Mutating a nanobody against the BnaA01g32690D protein

The nanobody covers a mostly helical surface near the C-terminal end of the target sequence, where hydrophobic side chains lie among acidic ones. The target is the BnaA01g32690D protein from Pentapetalae. All structures and binding effects described here are computed, and none is measured.

Target sequence: MEGGEEAGAEIMVDSKDLQQQSKALDKLTDRVEDRQLDSNRVQSAMASIAASREADLNAKRLREKELASVKINAADVELIVNELELEKNVVERTLREHKGDAVAATRELLSRYPL

Starting nanobody: QVQLQESGGGLVQAGGSLRLSCAASGNISIVLNMGWYRQAPGKEREFVASISILGKTKYADSVKGRFTISRDNAKNTVYLQMNSLKPEDTAVYYCAVRLLGGPYRPDYGYYWGQGTQVTVSS

Computed backbone of the complex, before any changes:
């Protein structure tokens, strides 16, 4: 018998669970009310997961919009790209994450890509 | 303020060797590039050698094979090993560094030392 938790809907997307579901209580015949309750729990869990995913997507969109609005110095980008031999998009994003602070961004890049 | 202190200059016979050192101190951010330039009397300051933060080296053709540049990133120090010295190498040698950012960059992001005299007698 395979038990489910409230997070089971997400786990059920990534894992097997149905091969063993019927084993221990198979011989009981009054599952109609239990199936209705389990269906309501699954629907509620799926609705909660969907709402959480929508909130995560909206937060990600807002974060990306905020990052894109951060002003960065093109000369700093060119200098860091050339001296650290990194991809331009990586350098630009790191600069934006550090509010255009070239020193802070470069320290992070050096720790991320050890020499 | 950023300060650069060169050392290791002096008088040496042709064919001899000297090792220059330059330590950067003060309000140091990230030292991207370190190098050496030289200036003989009446001439323009010329490039000698440089080393990037990644350890990539460049040399003027006139010193290639005779001079070796290296750096110690932990000490913000650059070295120039000068072998097989010629009278033509006689000059004041200047340390130069390029910092990323910082509170002041008056010459396009380069900071210069005061120089150390190298004299090669024949």
């Amino acid at each position: 018998m395979e038990g489910g938790e409230e997070a089971g809907a997400e786990i059920m997307v990534d894992s097997k669970d149905l091969q063993q579901q019927s084993k221990a209580l198979d011989k009981l015949t009054d599952r109609v009310e239990d199936r209705q309750l389990d269906s309501n729990r699954v629907q509620s869990a799926m609705a909660s997961i969907a709402a959480s995913r929508e909130a995560d997507l909206n937060a990600k969109r807002l974060r990306e919009k905020e990052l894109a609005s951060v002003k960065i110095n093109a000369a700093d980008v060119e200098l860091i790209v050339n001296e650290l031999e990194l991809e331009k998009n990586v350098v630009e994003r790191t600069l934006r994450e550090h509010k255009g602070d070239a020193v802070a961004a470069t320290r992070e890049l050096l720790s991320r890509y050890p020499l | 303020q950023v300060q650069l202190q060169e050392s290791g200059g002096g008088l040496v016979q042709a064919g001899g060797s000297l090792r220059l050192s330059c330590a950067a101190s003060g309000n140091i951010s990230i030292v991207l590039n370190m190098g050496w330039y030289r200036q003989a009397p009446g001439k323009e300051r010329e490039f000698v050698a440089s080393i990037s933060i990644l350890g990539k080296t460049k040399y003027a053709d006139s010193v290639k094979g005779r001079f070796t540049i290296s750096r110690d990133n932990a000490k913000n120090t650059v070295y120039l090993q000068m072998n097989s010295l010629k009278p033509e190498d006689t000059a004041v040698y200047y340390c130069a560094v390029r910092l990323l950012g910082g509170p002041y960059r008056p010459d396009y992001g380069y900071y210069w030392g005061q120089g150390t005299q190298v004299t090669v007698s024949s």

Numbering is sequential along each chain, without an antibody scheme. Each trial mutates the current lead, initially the starting nanobody, and is compared with it.

Trial 1. With Ile30Leu/Leu54Phe, predicted affinity falls. In the lead, CDR1's Ile30 rests against target Val103 and Thr106, and CDR2's Leu54 against target Leu84, Glu85 and Leu115. The variant cannot be placed reliably, so poor fit of the larger ring is only a possibility.

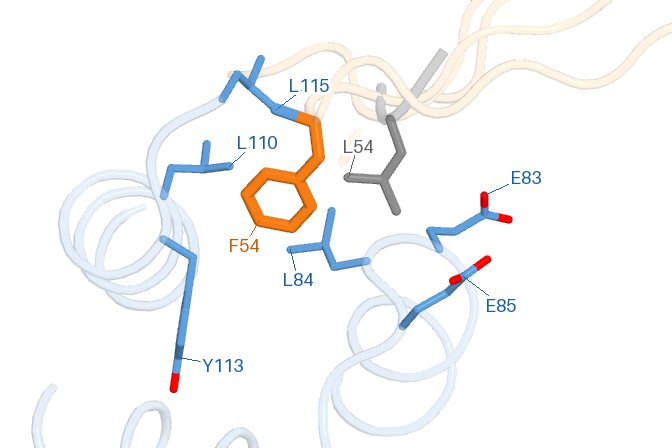
Leu54Phe near target Leu84, Glu85 and Leu115, with the old side chain gray, the new one orange and target residues blue. Here and below, any dashes link polar atoms that lie close in one sampled model; the text follows the consensus of the predictions, so the two can differ.

Trial 2. Lys56Arg/Arg98Leu is predicted to boost binding and becomes the current lead. Arg56 in CDR2 preserves the salt bridge to target Glu85. In CDR3, Arg98 only grazes target Leu79, whereas Leu98 settles against both Leu79 and Glu83, and the nanobody's Asn33 gains a hydrogen bond to that glutamate. Better hydrophobic packing is a plausible cause, though neither mutation is tested alone.

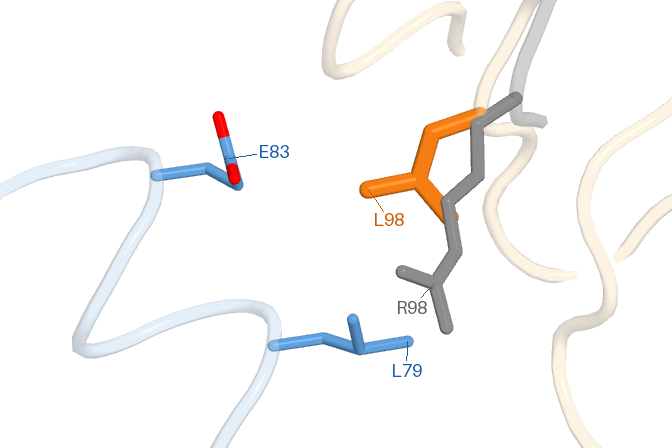
Arg98Leu beside target Leu79 and Glu83.

Trial 3. Predicted affinity falls sharply with Ile30Phe/Leu98Arg, and no dependable pose emerges. Restoring arginine probably forfeits Leu98's contact with target Leu79 and Glu83, while phenylalanine may crowd target Val103 and Thr106.

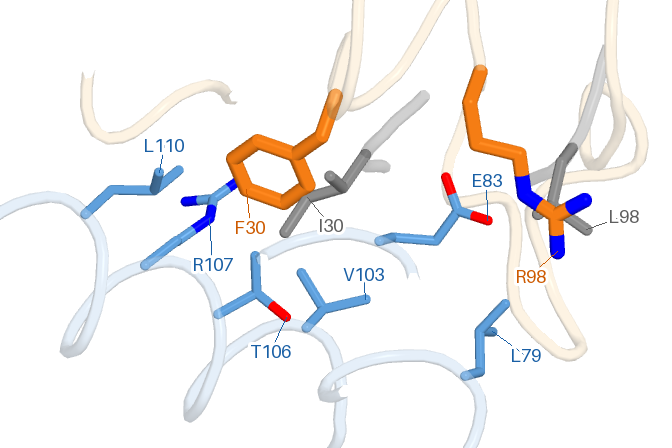
Ile30Phe and Leu98Arg with target Leu79, Glu83, Val103 and Thr106.

Trial 4. Ile30Leu/Leu54Val/Arg105Lys leaves predicted affinity essentially unchanged, and the lead stays. Leu30 keeps target Thr106 and exchanges Val103 for Arg107. The shorter Val54 holds target Leu84 and Leu115 but loses Glu85, and nanobody position 105 makes no stable contact with either side chain. Modest aliphatic swaps seem tolerable, which casts suspicion on Phe54 in trial 1.

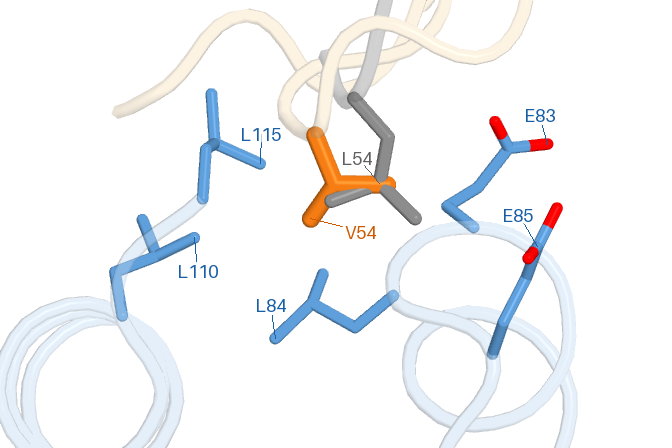
Leu54Val near target Leu84, Glu85 and Leu115.

Trial 5. Ile53Asp/Gly101Phe is predicted to diminish binding greatly. Ile53 in CDR2 lies against target Leu110, while Gly101 in CDR3 merely brushes target Val103. The variant's placement is uncertain, but a carboxylate would be a poor partner for leucine, and the added ring may contribute.

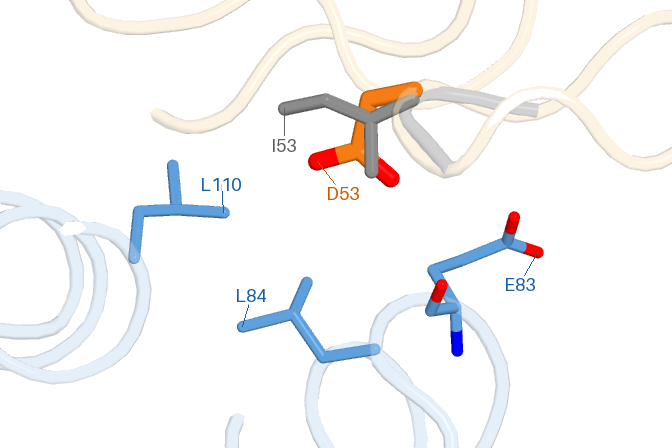
Ile53Asp, overlaid on the earlier design's pose, with target Glu83, Leu84 and Leu110.

Trial 6. Ile53Glu/Leu54Ile also brings a steep fall in predicted affinity, without a trustworthy pose. Since position 54 accepts the similarly branched valine, the likelier cause is the acid, which replaces a hydrophobic contact with target Leu110 near an already acidic surface.

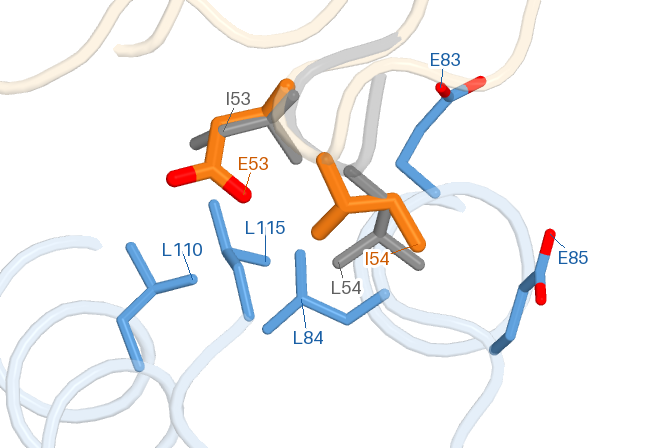
Leu54Ile and Ile53Glu, overlaid on the earlier design's pose, with target Leu84, Glu85, Leu110 and Leu115.

Trial 7. With Asn33Arg/Tyr108Arg, predicted affinity rises, and the variant becomes the current lead. Arg33 in CDR1 turns a hydrogen bond to target Glu83 into a salt bridge. In CDR3, Tyr108 lies along target Ala75, Asp76 and Leu79 and hydrogen-bonds to the aspartate; Arg108 forms a salt bridge with it instead. Complementing these acids appears to outweigh the lost aromatic packing.

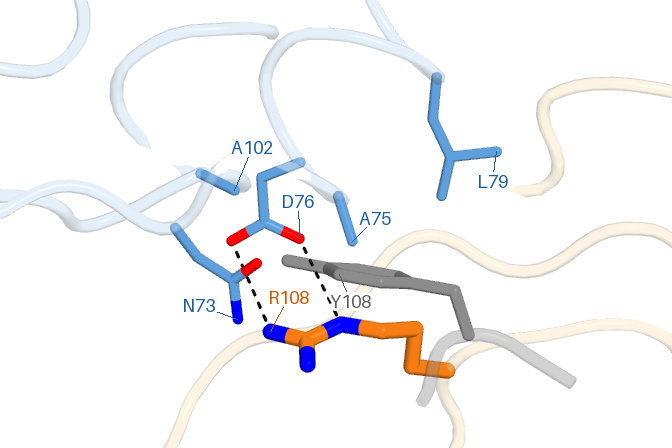
Tyr108Arg with target Ala75, Asp76 and Leu79.

Trial 8. Leu32Met/Leu54Trp is predicted to diminish binding severely. Met32 in CDR1 retains target Leu79 and Glu83 and adds Leu84 and Thr106. Trp54 gives up target Glu85, but reaches Leu110 and Tyr113 and hydrogen-bonds to the Leu84 backbone. These broader contacts do not explain the loss.

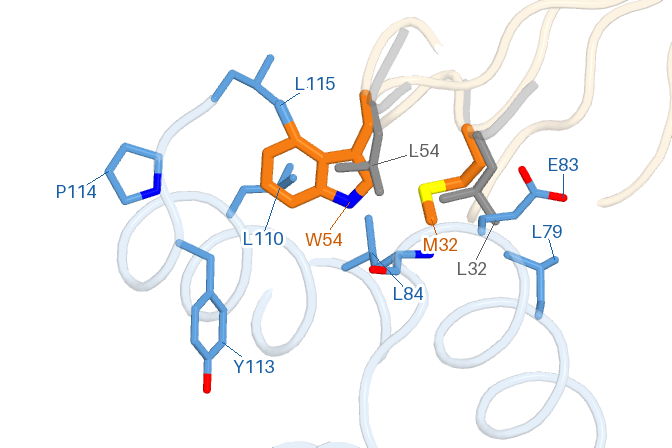
Leu54Trp and Leu32Met with target Leu79, Glu83, Leu84, Leu110, Tyr113 and Leu115.

Trial 9. Under Ile53Trp/Gly101His, predicted affinity falls far below the lead's, and the binding mode is unresolved. Tryptophan may be too bulky for Ile53's place against target Leu110. Histidine, replacing a glycine that skims target Asp76 and Ala102, could share the blame.

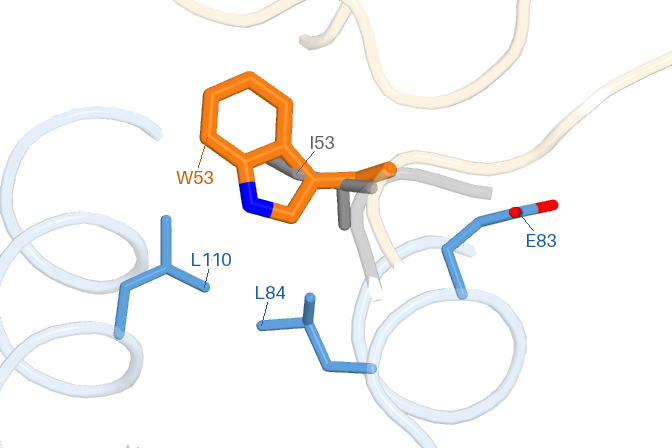
Ile53Trp near target Glu83, Leu84 and Leu110.

Trial 10. Leu54Asn/Gly101Lys is predicted to diminish binding. Asn54 trades contact with target Leu84, Glu85 and Leu115 for a hydrogen bond to the Glu83 backbone, and Lys101 remains peripheral. The nanobody's Ser52 and Arg56 gain hydrogen bonds and its Leu100 meets target Val103, but Leu98 loses target Leu79 and Glu83. The new polar contacts apparently cannot replace the lost packing.

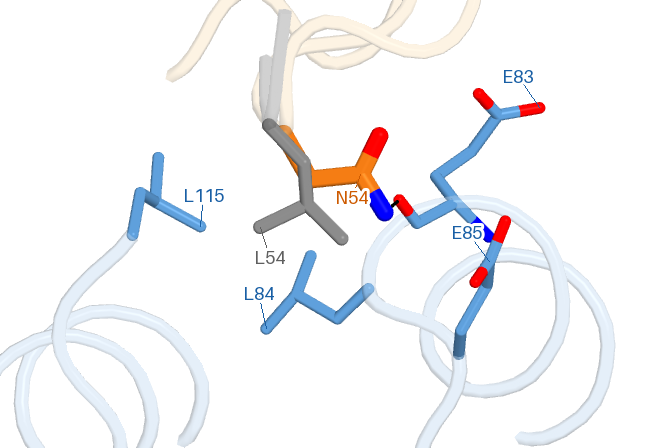
Leu54Asn with target Glu83, Leu84, Glu85 and Leu115.

Trial 11. Predicted affinity falls heavily with Leu32Ile/Ser52Asp/Leu54Lys. Ile32 keeps target Leu79 and Glu83, and Lys54 stays against target Leu84 and Leu115, adding a backbone hydrogen bond. However, Asp52 in CDR2 puts negative charge beside target Glu83, which serine only grazes. Repulsion may explain why the nanobody's Leu98 loses its contacts and its Leu100 leaves target Ile80.

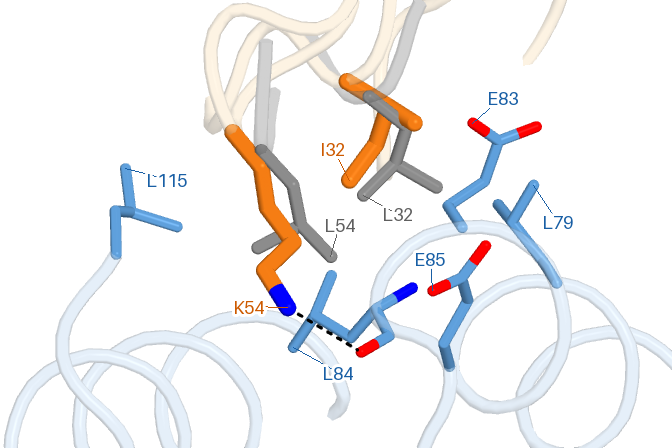
Leu54Lys and Leu32Ile with target Leu79, Glu83, Leu84 and Leu115.

Trial 12. Ser29Phe/Leu98Val/Leu100His is predicted to diminish binding markedly and yields no credible pose. In the lead, CDR1's Ser29 touches target Val103, and CDR3's Leu100 meets target Ile80, Ala102 and Thr106. Polar histidine may suit that patch poorly, and Val98 may fall short of target Leu79, but the effects cannot be separated.

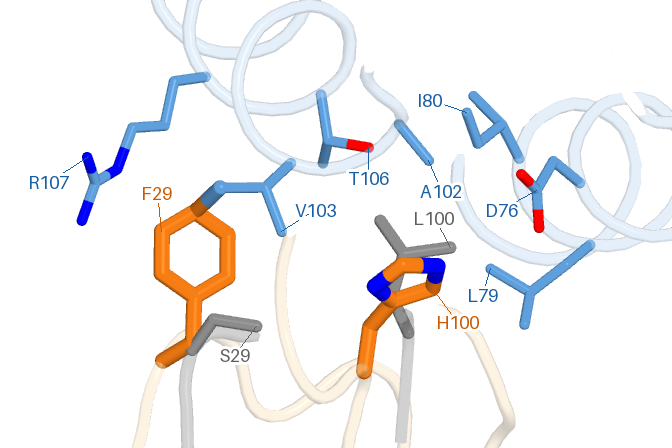
Leu100His and Ser29Phe with target Ile80, Ala102, Val103 and Thr106.

Trial 13. Ile30His/Leu54Trp/Arg108Tyr produces a large fall in predicted affinity, with no reliable placement. Tyrosine cannot keep the salt bridge to target Asp76, histidine is a more polar neighbor for target Val103, and Trp54 recurs from the unfavorable trial 8.

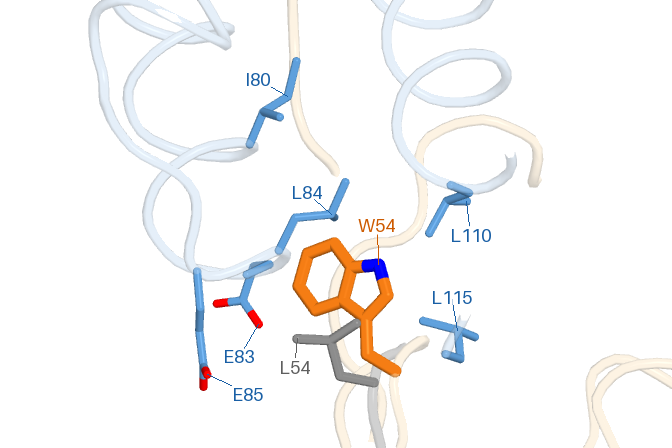
Leu54Trp, overlaid on the earlier design's pose, with target Leu84, Glu85, Leu110 and Leu115.

Trial 14. With Leu32Asp/Ile53Phe/Leu98Gly, predicted affinity falls steeply and the pose is again uncertain. Both leucines that cover target Leu79 and Glu83 are removed, and Asp32 would probably repel the glutamate. Any effect of Phe53 against target Leu110 is obscured.

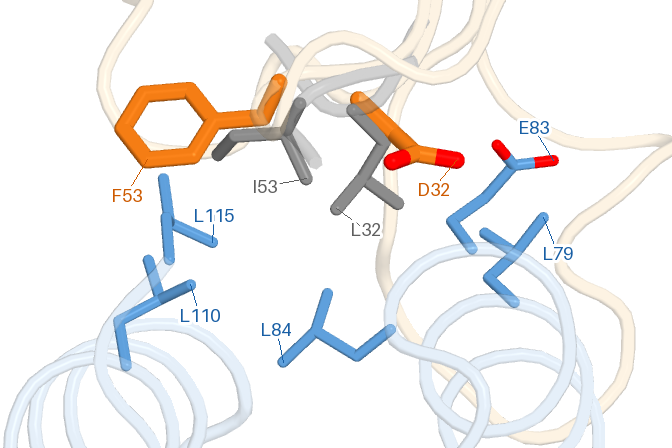
Leu32Asp and Ile53Phe, overlaid on the earlier design's pose, with target Leu79, Glu83 and Leu110.

Trial 15. Ser29Gly/Gly101Leu/Tyr104Pro is predicted to boost binding and becomes the current lead. Gly29 has looser contact with target Val103 than serine does, Leu101 only skims that valine, and position 104 in CDR3 makes no steady contact before or after. The nanobody's Leu100 even loses target Thr106. Contacts do not account for the gain; altered loop conformation is one conjecture.

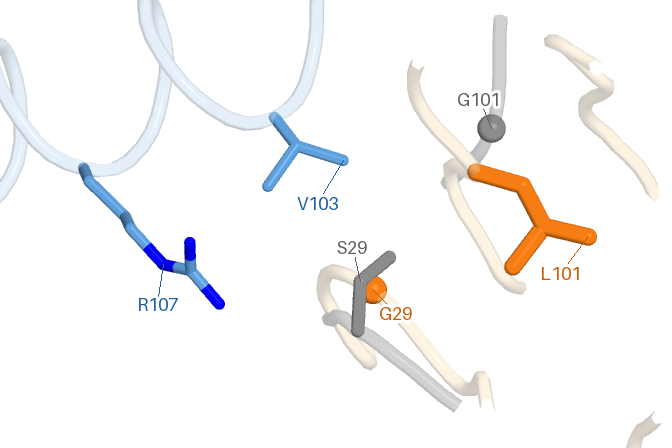
Ser29Gly and Gly101Leu near target Val103 and Arg107.

Trial 16. Arg56Lys/Leu100Tyr/Pro103His sends predicted affinity far down, leaving no convincing pose. Lysine bridges to target Glu85 in the starting design, so suspicion falls on CDR3. Tyr100 may overfill the space by target Ile80 and Ala102, and His103 replaces a rigid proline resting against target Asp101.

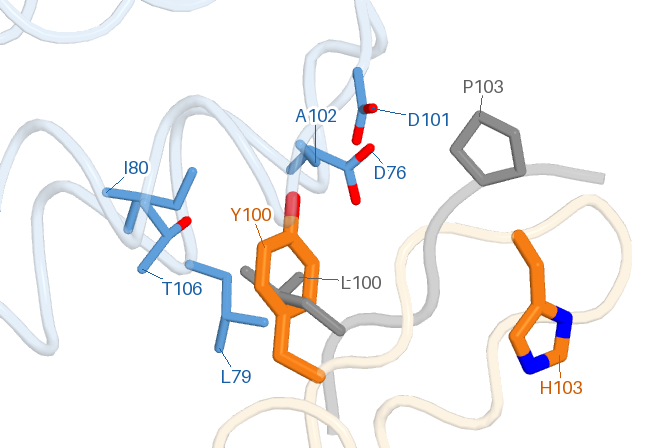
Leu100Tyr and Pro103His with target Ile80, Asp101 and Ala102.

The best design is that of trial 15, carrying Ser29Gly/Asn33Arg/Lys56Arg/Arg98Leu/Gly101Leu/Tyr104Pro/Tyr108Arg. Its interface is confidently modelled, and its predicted affinity is far above that of the start.

Final nanobody: QVQLQESGGGLVQAGGSLRLSCAASGNIGIVLRMGWYRQAPGKEREFVASISILGRTKYADSVKGRFTISRDNAKNTVYLQMNSLKPEDTAVYYCAVLLLLGPPRPDRGYYWGQGTQVTVSS

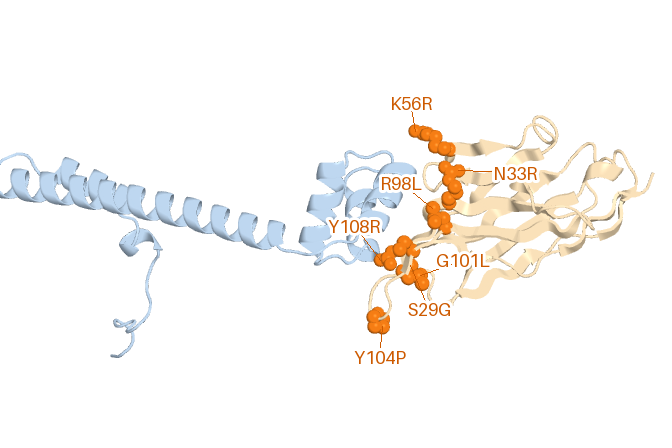
The final complex, with the target pale blue, the nanobody pale orange and side chains that differ from the start as orange spheres.

Against this target, the predictions favor medium-sized aliphatic side chains on the hydrophobic surface. The nanobody's Leu32 and Leu98 cover target Leu79 and Glu83, its Ile30 meets Val103 and Thr106, and its Leu100 meets Ile80 and Ala102. Its Ile53 rests against target Leu110, its Leu54 against Leu84 and Leu115, and its Pro103 against Asp101. The predictions also favor positive partners for the target's acids, with nanobody Arg33, Arg56 and Arg108 pairing with Glu83, Glu85 and Asp76 respectively.

They disfavor acids at nanobody positions 32, 52 and 53, and aromatic or polar replacements at 30, 53, 54 and 100. Because every trial combines mutations, these preferences are inferred from patterns and are not established residue by residue.